Mutational analysis of a nanobody designed against a DUF427 domain-containing protein

The target, a DUF427 domain-containing protein from Aspergillaceae, presented a site where aliphatic and aromatic side chains lay among polar and charged ones. A binder at such a site has to bury nonpolar surface without stripping water from polar groups that are then left unpaired. All structures and binding outcomes described here were computed, and none was measured.

Target sequence: MPRAQAKVGNHIIAETDSWKTVENNIYFPRTAIIDDSILQDSDRSTFCPWKGYASYWHLKVDGQTLENAVWYYREPYDAAADIKDHVAFCKSFVVLWFASGSEFLLYLTLYFGKTDSDKVEISHEP

Starting nanobody (VHH) sequence: QVQLVESGGGLVQAGGSLRLSCAASGRTSSIILMGWFRQAPGKEREFVAVVDVSTGRTDYAHSVKGRFTISRDNAKNTVYLQMNSLKPEDTAVYYCAVLVFDYESGYQFYWGQGTQVTVSS

Predicted complex (target, then binder):
Amino acid sequence: MPRAQAKVGNHIIAETDSWKTVENNIYFPRTAIIDDSILQDSDRSTFCPWKGYASYWHLKVDGQTLENAVWYYREPYDAAADIKDHVAFCKSFVVLWFASGSEFLLYLTLYFGKTDSDKVEISHEP
Amino acid sequence: QVQLVESGGGLVQAGGSLRLSCAASGRTSSIILMGWFRQAPGKEREFVAVVDVSTGRTDYAHSVKGRFTISRDNAKNTVYLQMNSLKPEDTAVYYCAVLVFDYESGYQFYWGQGTQVTVSS
């Protein structure tokens, strides 16, 4: 069983045994995406001074298009070389799951708050 | 869009058992997770237990593992918390919570009003 999964609702869209963490974003290997047909090219690009230019994909799931829900650095600067050939997901639409019970609890706590909010502030800046 | 009603709380002696129930109504087809949190007086609300609706996977706070069991009745959109070997430190208001997903709003939590559990020594 893979150690980590990315889900849109109940749909598993990526799974992997390894990942990178940068600025509180989880980067899956590009090969972790299960079905490339859900990816649609986007013309959006954003710039990070130390990582470089991020490129984006839309996700098509259940007949819906989740705009710019995936980002990646095609040619990251040296300081971010570890995330080359990796992808990150917009937390508004994609929730991460881990096989370990302790890690699953940690992600619930971090992503959705511990005590007092029915809304979650999501950090997913490229 | 989802309403939650807890029941089953009450007063019980240490070492005893209680079973909490939480019935979900409304747009229940969008529920991804169902679970329980609790809040003791003067403390922050804390995670107790969760079940993933699609996989059946469960998880528990360390303090309740082996004593509490979460389960779900799919036909009734109802989640249960069986609480055994209760201790005075389990005294709290217990809240049912669900995580829902829809493509318009993304992920949202909904909370019940809570049910009091009091464990006497």

Residues are numbered sequentially along each chain, not by an antibody scheme, and belong to the nanobody unless assigned to the target. Each mutant was compared with the parent sequence, meaning the best design up to that point. The starting nanobody could not be placed reliably on the target.

1. With S54V and D59Y in CDR2 and Y103H in CDR3, predicted binding fell. The mutations removed a hydroxyl, replaced an acid with an aromatic ring and exchanged a phenol for an imidazole. Neither sequence had a dependable pose, so contacts could not explain the decline. The starting sequence was kept.

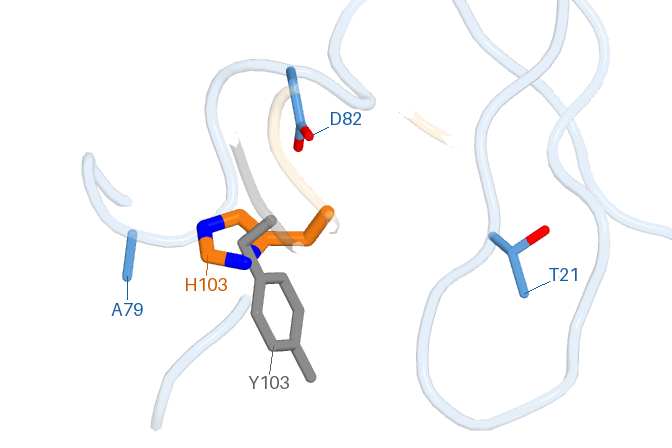
Y103H is shown near target T21, A79 and D82, with the earlier binder laid onto the mutant's pose, the old side chain in gray, the new one in orange and target residues in blue. Here and below, any dashes link polar atoms that lie close in one sampled model; the text follows the consensus of the predictions, so the two can differ.

2. The mutant carrying D52N in CDR2 and Y103F in CDR3 had a looser predicted grip on the target than the parent sequence. It lacked a negative charge and a ring hydroxyl, but its placement was still too uncertain to suggest a structural cause. Both mutations were dropped.

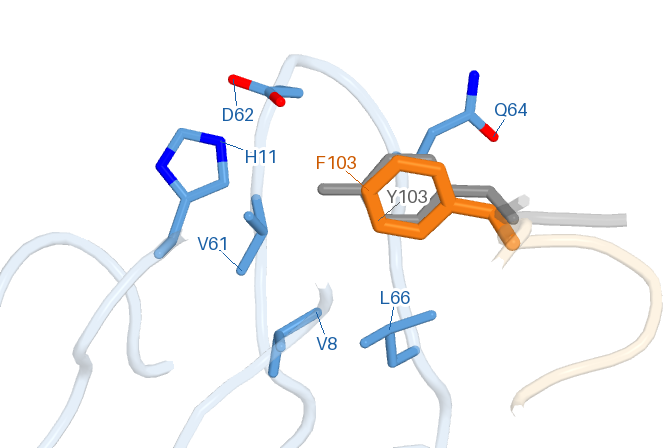
Y103F is shown with target V8, H11, V61, D62, Q64 and L66.

3. Introducing D59W in CDR2 and Y107L in CDR3 improved predicted binding, and a well-defined pose emerged. W59 lay against target W97, F104, L105 and L106. L107 rested on target S92, F93 and V95 and formed a main-chain hydrogen bond with the backbone of that serine. Both new side chains plausibly helped by covering nonpolar surface, although their contributions could not be separated. This mutant became the parent sequence.

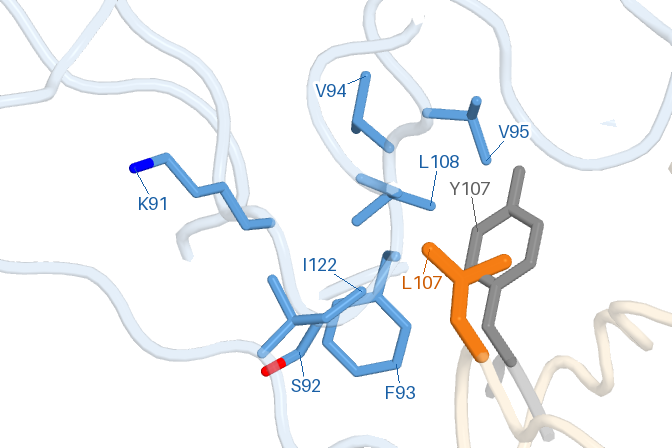
Y107L is shown with target K91 to V95, L108 and I122.

4. With F101Y and G106P in CDR3, predicted binding fell sharply. F101 had nestled against target V8, G9 and F93, while G106 had only grazed target S92 and F93. The mutant had no reliable pose. A hydroxyl may have been costly to bury in that nonpolar patch, or proline may have distorted the backbone beside L107. The parent sequence was retained.

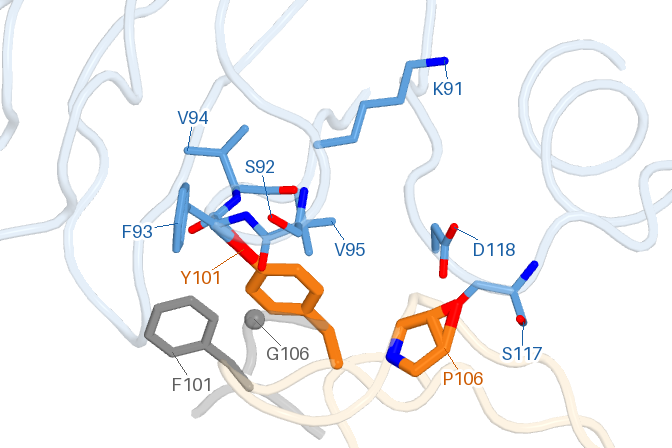
F101Y and G106P are shown with target K91 to V95, S117 and D118.

5. The D52K and Y103F mutant had a far looser modelled grip than the parent sequence. D52 had formed a salt bridge with target K7 and touched target W97. Y103 had lain against target V8, V61, D62, Q64 and L66, hydrogen bonding to the aspartate. Putting a lysine opposite target K7 was a likely liability, but the mutant could not be placed with confidence and neither mutation was tested alone. It was discarded.

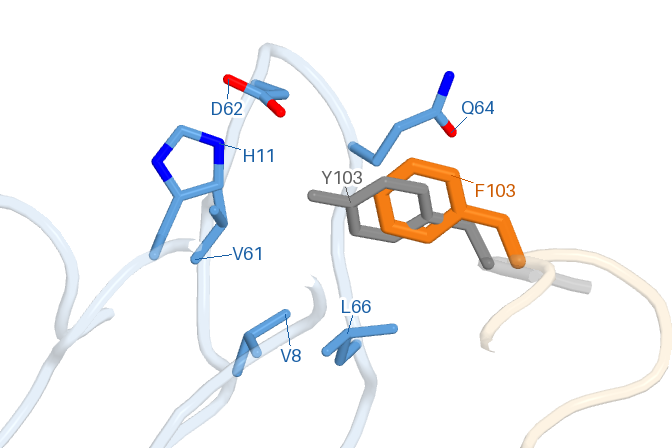
Y103F is shown with target V8, V61, D62, Q64 and L66, with the mutant laid onto the parent pose.

6. Introducing I32T in CDR1 and D52F in CDR2 produced a large decline in predicted binding. I32 had contacted target G9, and threonine made that position more polar. Phenylalanine could not reproduce the salt bridge from D52 to target K7, which again suggested a role for the acid, though no trustworthy pose remained to support this. Neither mutation was kept.

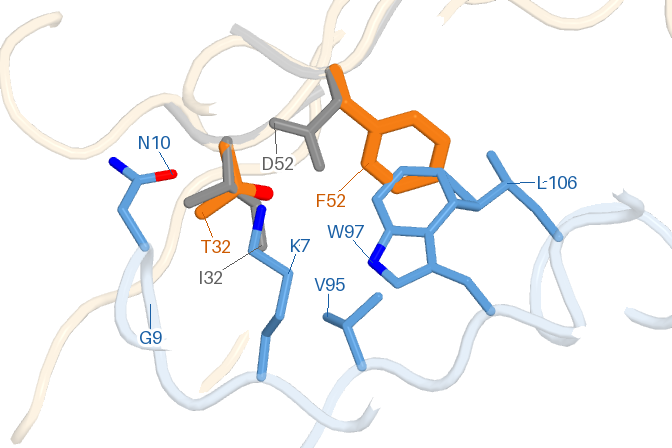
D52F and I32T are superposed on the parent pose near target K7, G9, N10 and W97.

7. With V50L in CDR2 and G106Y and L107E in CDR3, computed binding dropped steeply. V50 had rested on target L106, and G106 and L107 had lain along the target loop bearing S92 and F93. The mutant lacked a defined pose. Added bulk at positions 50 and 106, or a carboxylate facing target F93 and V95, could each have been responsible. The parent sequence stood.

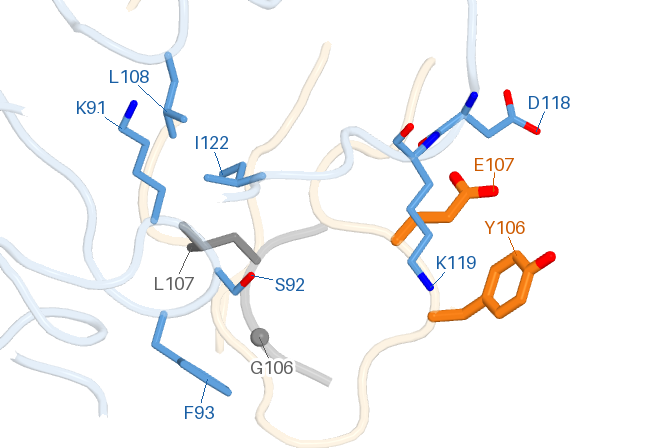
L107E and G106Y are superposed on the parent pose near target K91, S92, F93 and L108.

8. The mutant combining I32V in CDR1, W59D in CDR2 and E104R in CDR3 had a tighter predicted grip than before. V32 kept the contact with target G9, D59 retained only target F104 among the tryptophan's partners, and position 104 made no lasting contact in either form. The pose shifted, bringing L33 onto target F112, and framework F47 and CDR2 V50 onto target L108. This new nonpolar packing may have outweighed the loss of the indole, but no single mutation could be credited. All three were carried forward.

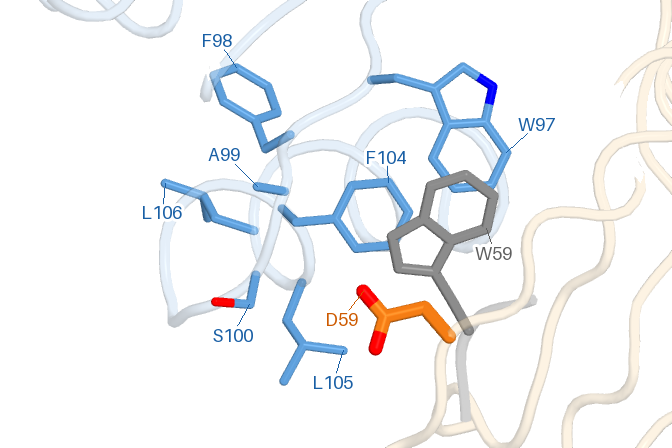
W59D is shown with target W97 to S100 and F104 to L106.

9. Introducing L33I in CDR1, S54T in CDR2 and L107K in CDR3 weakened predicted binding. L33 had sat against target W97 and F112, whereas I33 merely brushed target V95. T54 preserved the hydrogen bonds to target K7 and N10. K107 bonded to the backbone of target K91 and V94, but lost the bond to target S92 and kept only target V95 as a packing partner. The pose moved, and V50, A97 and L99 also lost contacts. Reduced nonpolar burial was the probable cost, and the mutant was set aside.

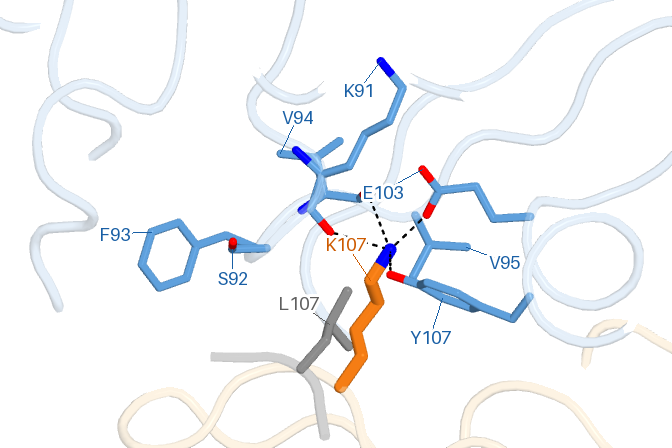
L107K is shown with target K91 to V95, E103 and Y107.

10. With L33I in CDR1 and F101T in CDR3, predicted binding fell markedly, and no credible pose remained. The β-branched replacements may have been unable to reproduce the fit of L33 against target W97 and F112, or of the F101 ring against target V8, G9 and F93. The parent sequence was unchanged.

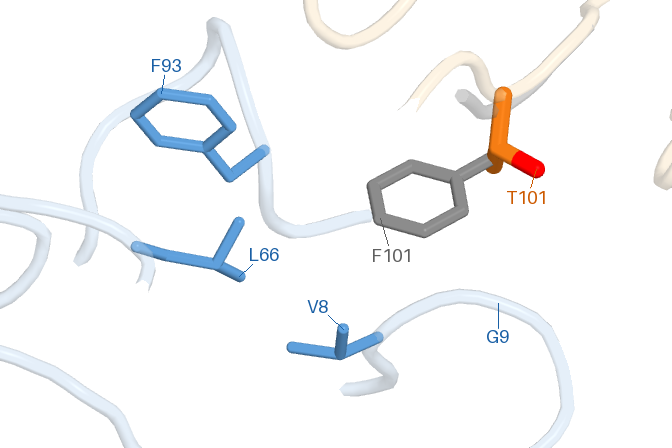
F101T is superposed on the parent pose beside target V8, G9, L66 and F93.

11. The mutant bearing D59N in CDR2 and F109P in CDR3 was predicted to grip more tightly. N59 kept the contact with target F104, added target W97 and hydrogen bonded to the backbone of target F98. A neutral amide is cheaper to bury than a carboxylate and can donate hydrogen bonds, which may have suited this spot. F109 had only skimmed target Y111 and K114, whereas P109 settled on target F112, which L33 no longer contacted. R57 also reached target M1. Both mutations entered the parent sequence, their separate effects unresolved.

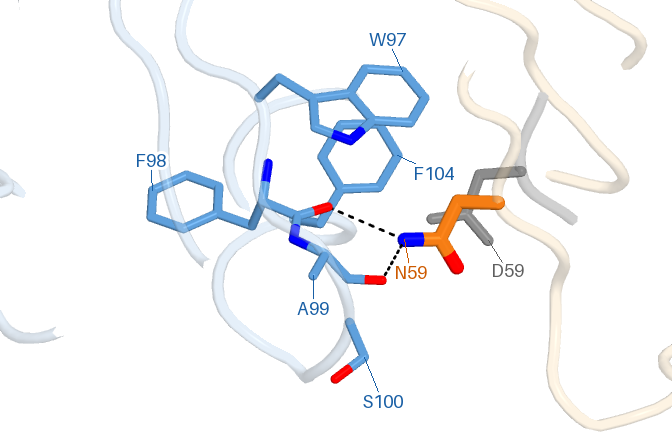
D59N is shown with target W97, F98, A99, S100 and F104.

12. Introducing Y103F and P109L, both in CDR3, gave an improvement in modelled binding. F103 gave up target D62 and its hydrogen bond, gained target V61 and stayed against target V8, Q64 and L66. Position 109 moved from target F112 to target V120. Framework R45 and F47 gained target D116 and F104, respectively, and N59 added a bond to the backbone of target G101. Meanwhile F37 and A97 left target F112, and V50 left target L108. The gains apparently outweighed the losses, suggesting that the tyrosine hydroxyl was dispensable here. The pair was carried forward.

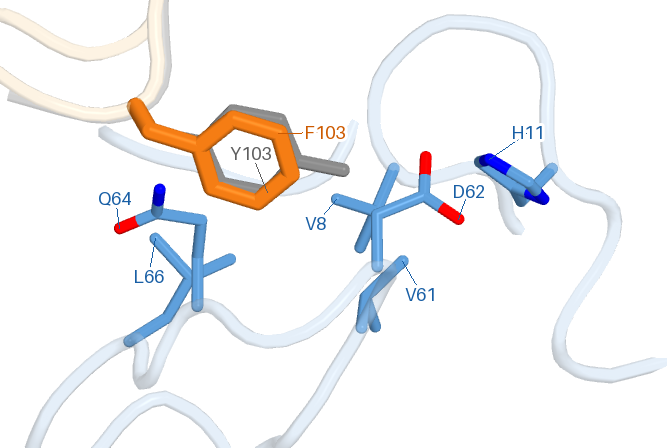
Y103F is shown among target V8, H11, V61, D62, Q64 and L66.

13. With I31L in CDR1 and G106N in CDR3, predicted binding fell far below that of the parent sequence, and the pose became indeterminate. I31 had made only glancing contact with target N10, as had G106 with target S92 and F93, so contacts explained little. Glycine may have permitted a loop conformation that other residues disfavor. The mutant was not kept.

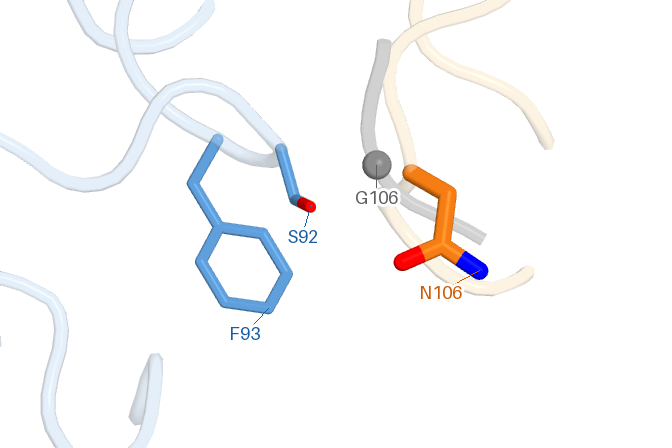
G106N is superposed on the parent pose beside target S92 and F93.

14. The N59D and L109F mutant, which restored two starting residues, had a much looser predicted grip. D59 touched only target F104, losing the packing against target W97 and G101 and the bonds to the backbone of target F98 and G101. F109 contacted target F112 instead of V120. L107 gained target Y111, but R45, F47 and L99 lost contacts. The result was consistent with an advantage of amide over acid at position 59, although position 109 had again changed alongside it. The parent sequence was retained.

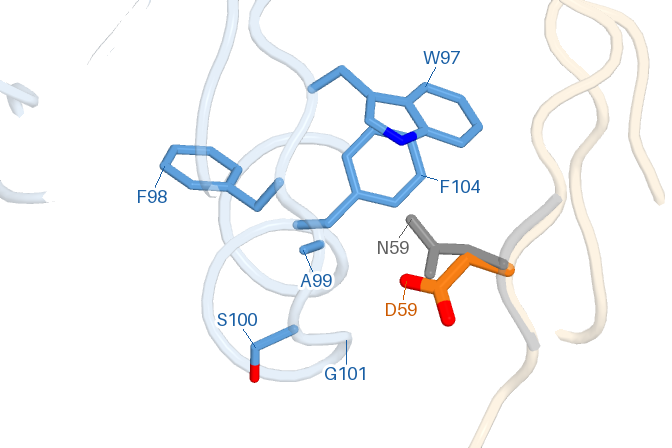
N59D is shown with target W97 to G101 and F104.

15. Introducing I31P in CDR1 and L107M in CDR3 caused a steep decline in computed binding. P31, like isoleucine, scarcely reached target N10. M107 kept the backbone bond to target S92 and the packing against target V94 and V95, but no longer lay against target S92 and F93. F37, L99 and F103 gained contacts, while R45 lost target D116 and N59 lost its bond to target G101. Branched leucine may have fitted better than flexible methionine, or proline may have strained CDR1. Both mutations were dropped.

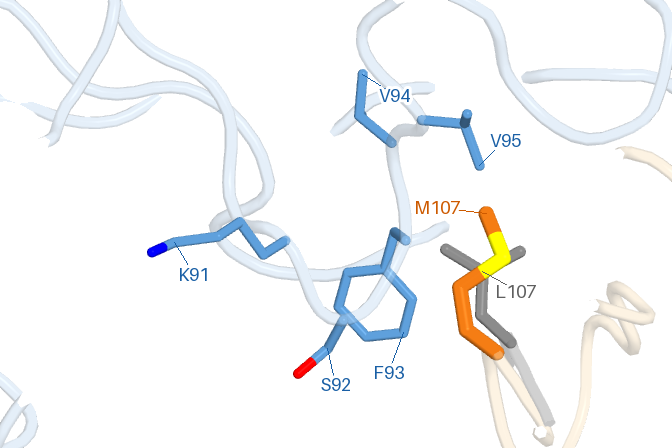
L107M is shown with target K91, S92, F93, V94 and V95.

16. With V50E in CDR2 and F101Y in CDR3, predicted binding fell greatly. V50 had rested against target W97 and F104. In a shifted pose, E50 lay along target S102 to F104 and formed hydrogen bonds there, but came close to the like charge of target E103. Y101 kept target V8, G9 and F93 but lost target L66, and both L33 and D52 left target W97. Charge repulsion and disrupted packing probably outweighed the new contacts. The mutant was discarded.

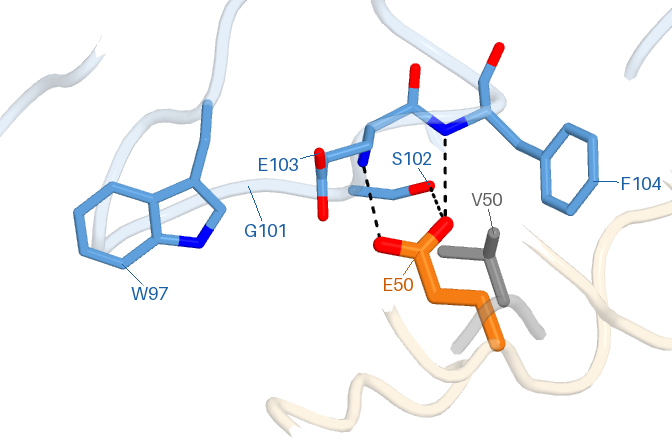
V50E is shown with target W97 and G101 to F104.

The best design overall was mutant 12, which differed from the start by I32V, D59N, Y103F, E104R, Y107L and F109L. It was predicted to bind far better than the starting nanobody, through a confidently modelled interface.

Final sequence: QVQLVESGGGLVQAGGSLRLSCAASGRTSSIVLMGWFRQAPGKEREFVAVVDVSTGRTNYAHSVKGRFTISRDNAKNTVYLQMNSLKPEDTAVYYCAVLVFDFRSGLQLYWGQGTQVTVSS

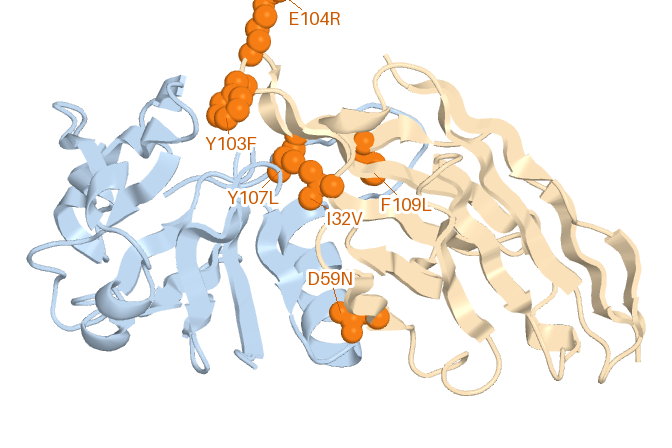
The final complex is shown with the target in pale blue, the nanobody in pale orange and the side chains that differ from the start as orange spheres.

Because mutations always came in groups, preferences at single positions remained inferences. In CDR3, the predictions favored nonpolar side chains: phenylalanine at 101 against target V8, G9, L66 and F93, phenylalanine at 103 against target V8, V61 and L66, and leucine at 107 along target S92 to V95, secured by a backbone hydrogen bond. L99 and L109 extended this surface to target F112 and V120. A second nonpolar group, L33, F47 and V50, covered target W97 and the helix bearing F104, while V32 met target G9 and framework F37, R45 and W111 met target T115 and D116.

The favored polar residues had matching partners: an acid at 52 and a hydroxyl at 54 for target K7, arginine at 57 for target Q5, and a neutral amide at 59 for the backbone of target F98 and G101. The predictions disfavored mutants that removed the acid at 52, placed a charge at 50 or 107, made 101 smaller or more polar, or replaced I31, L33, G106 or L107, even with similar residues.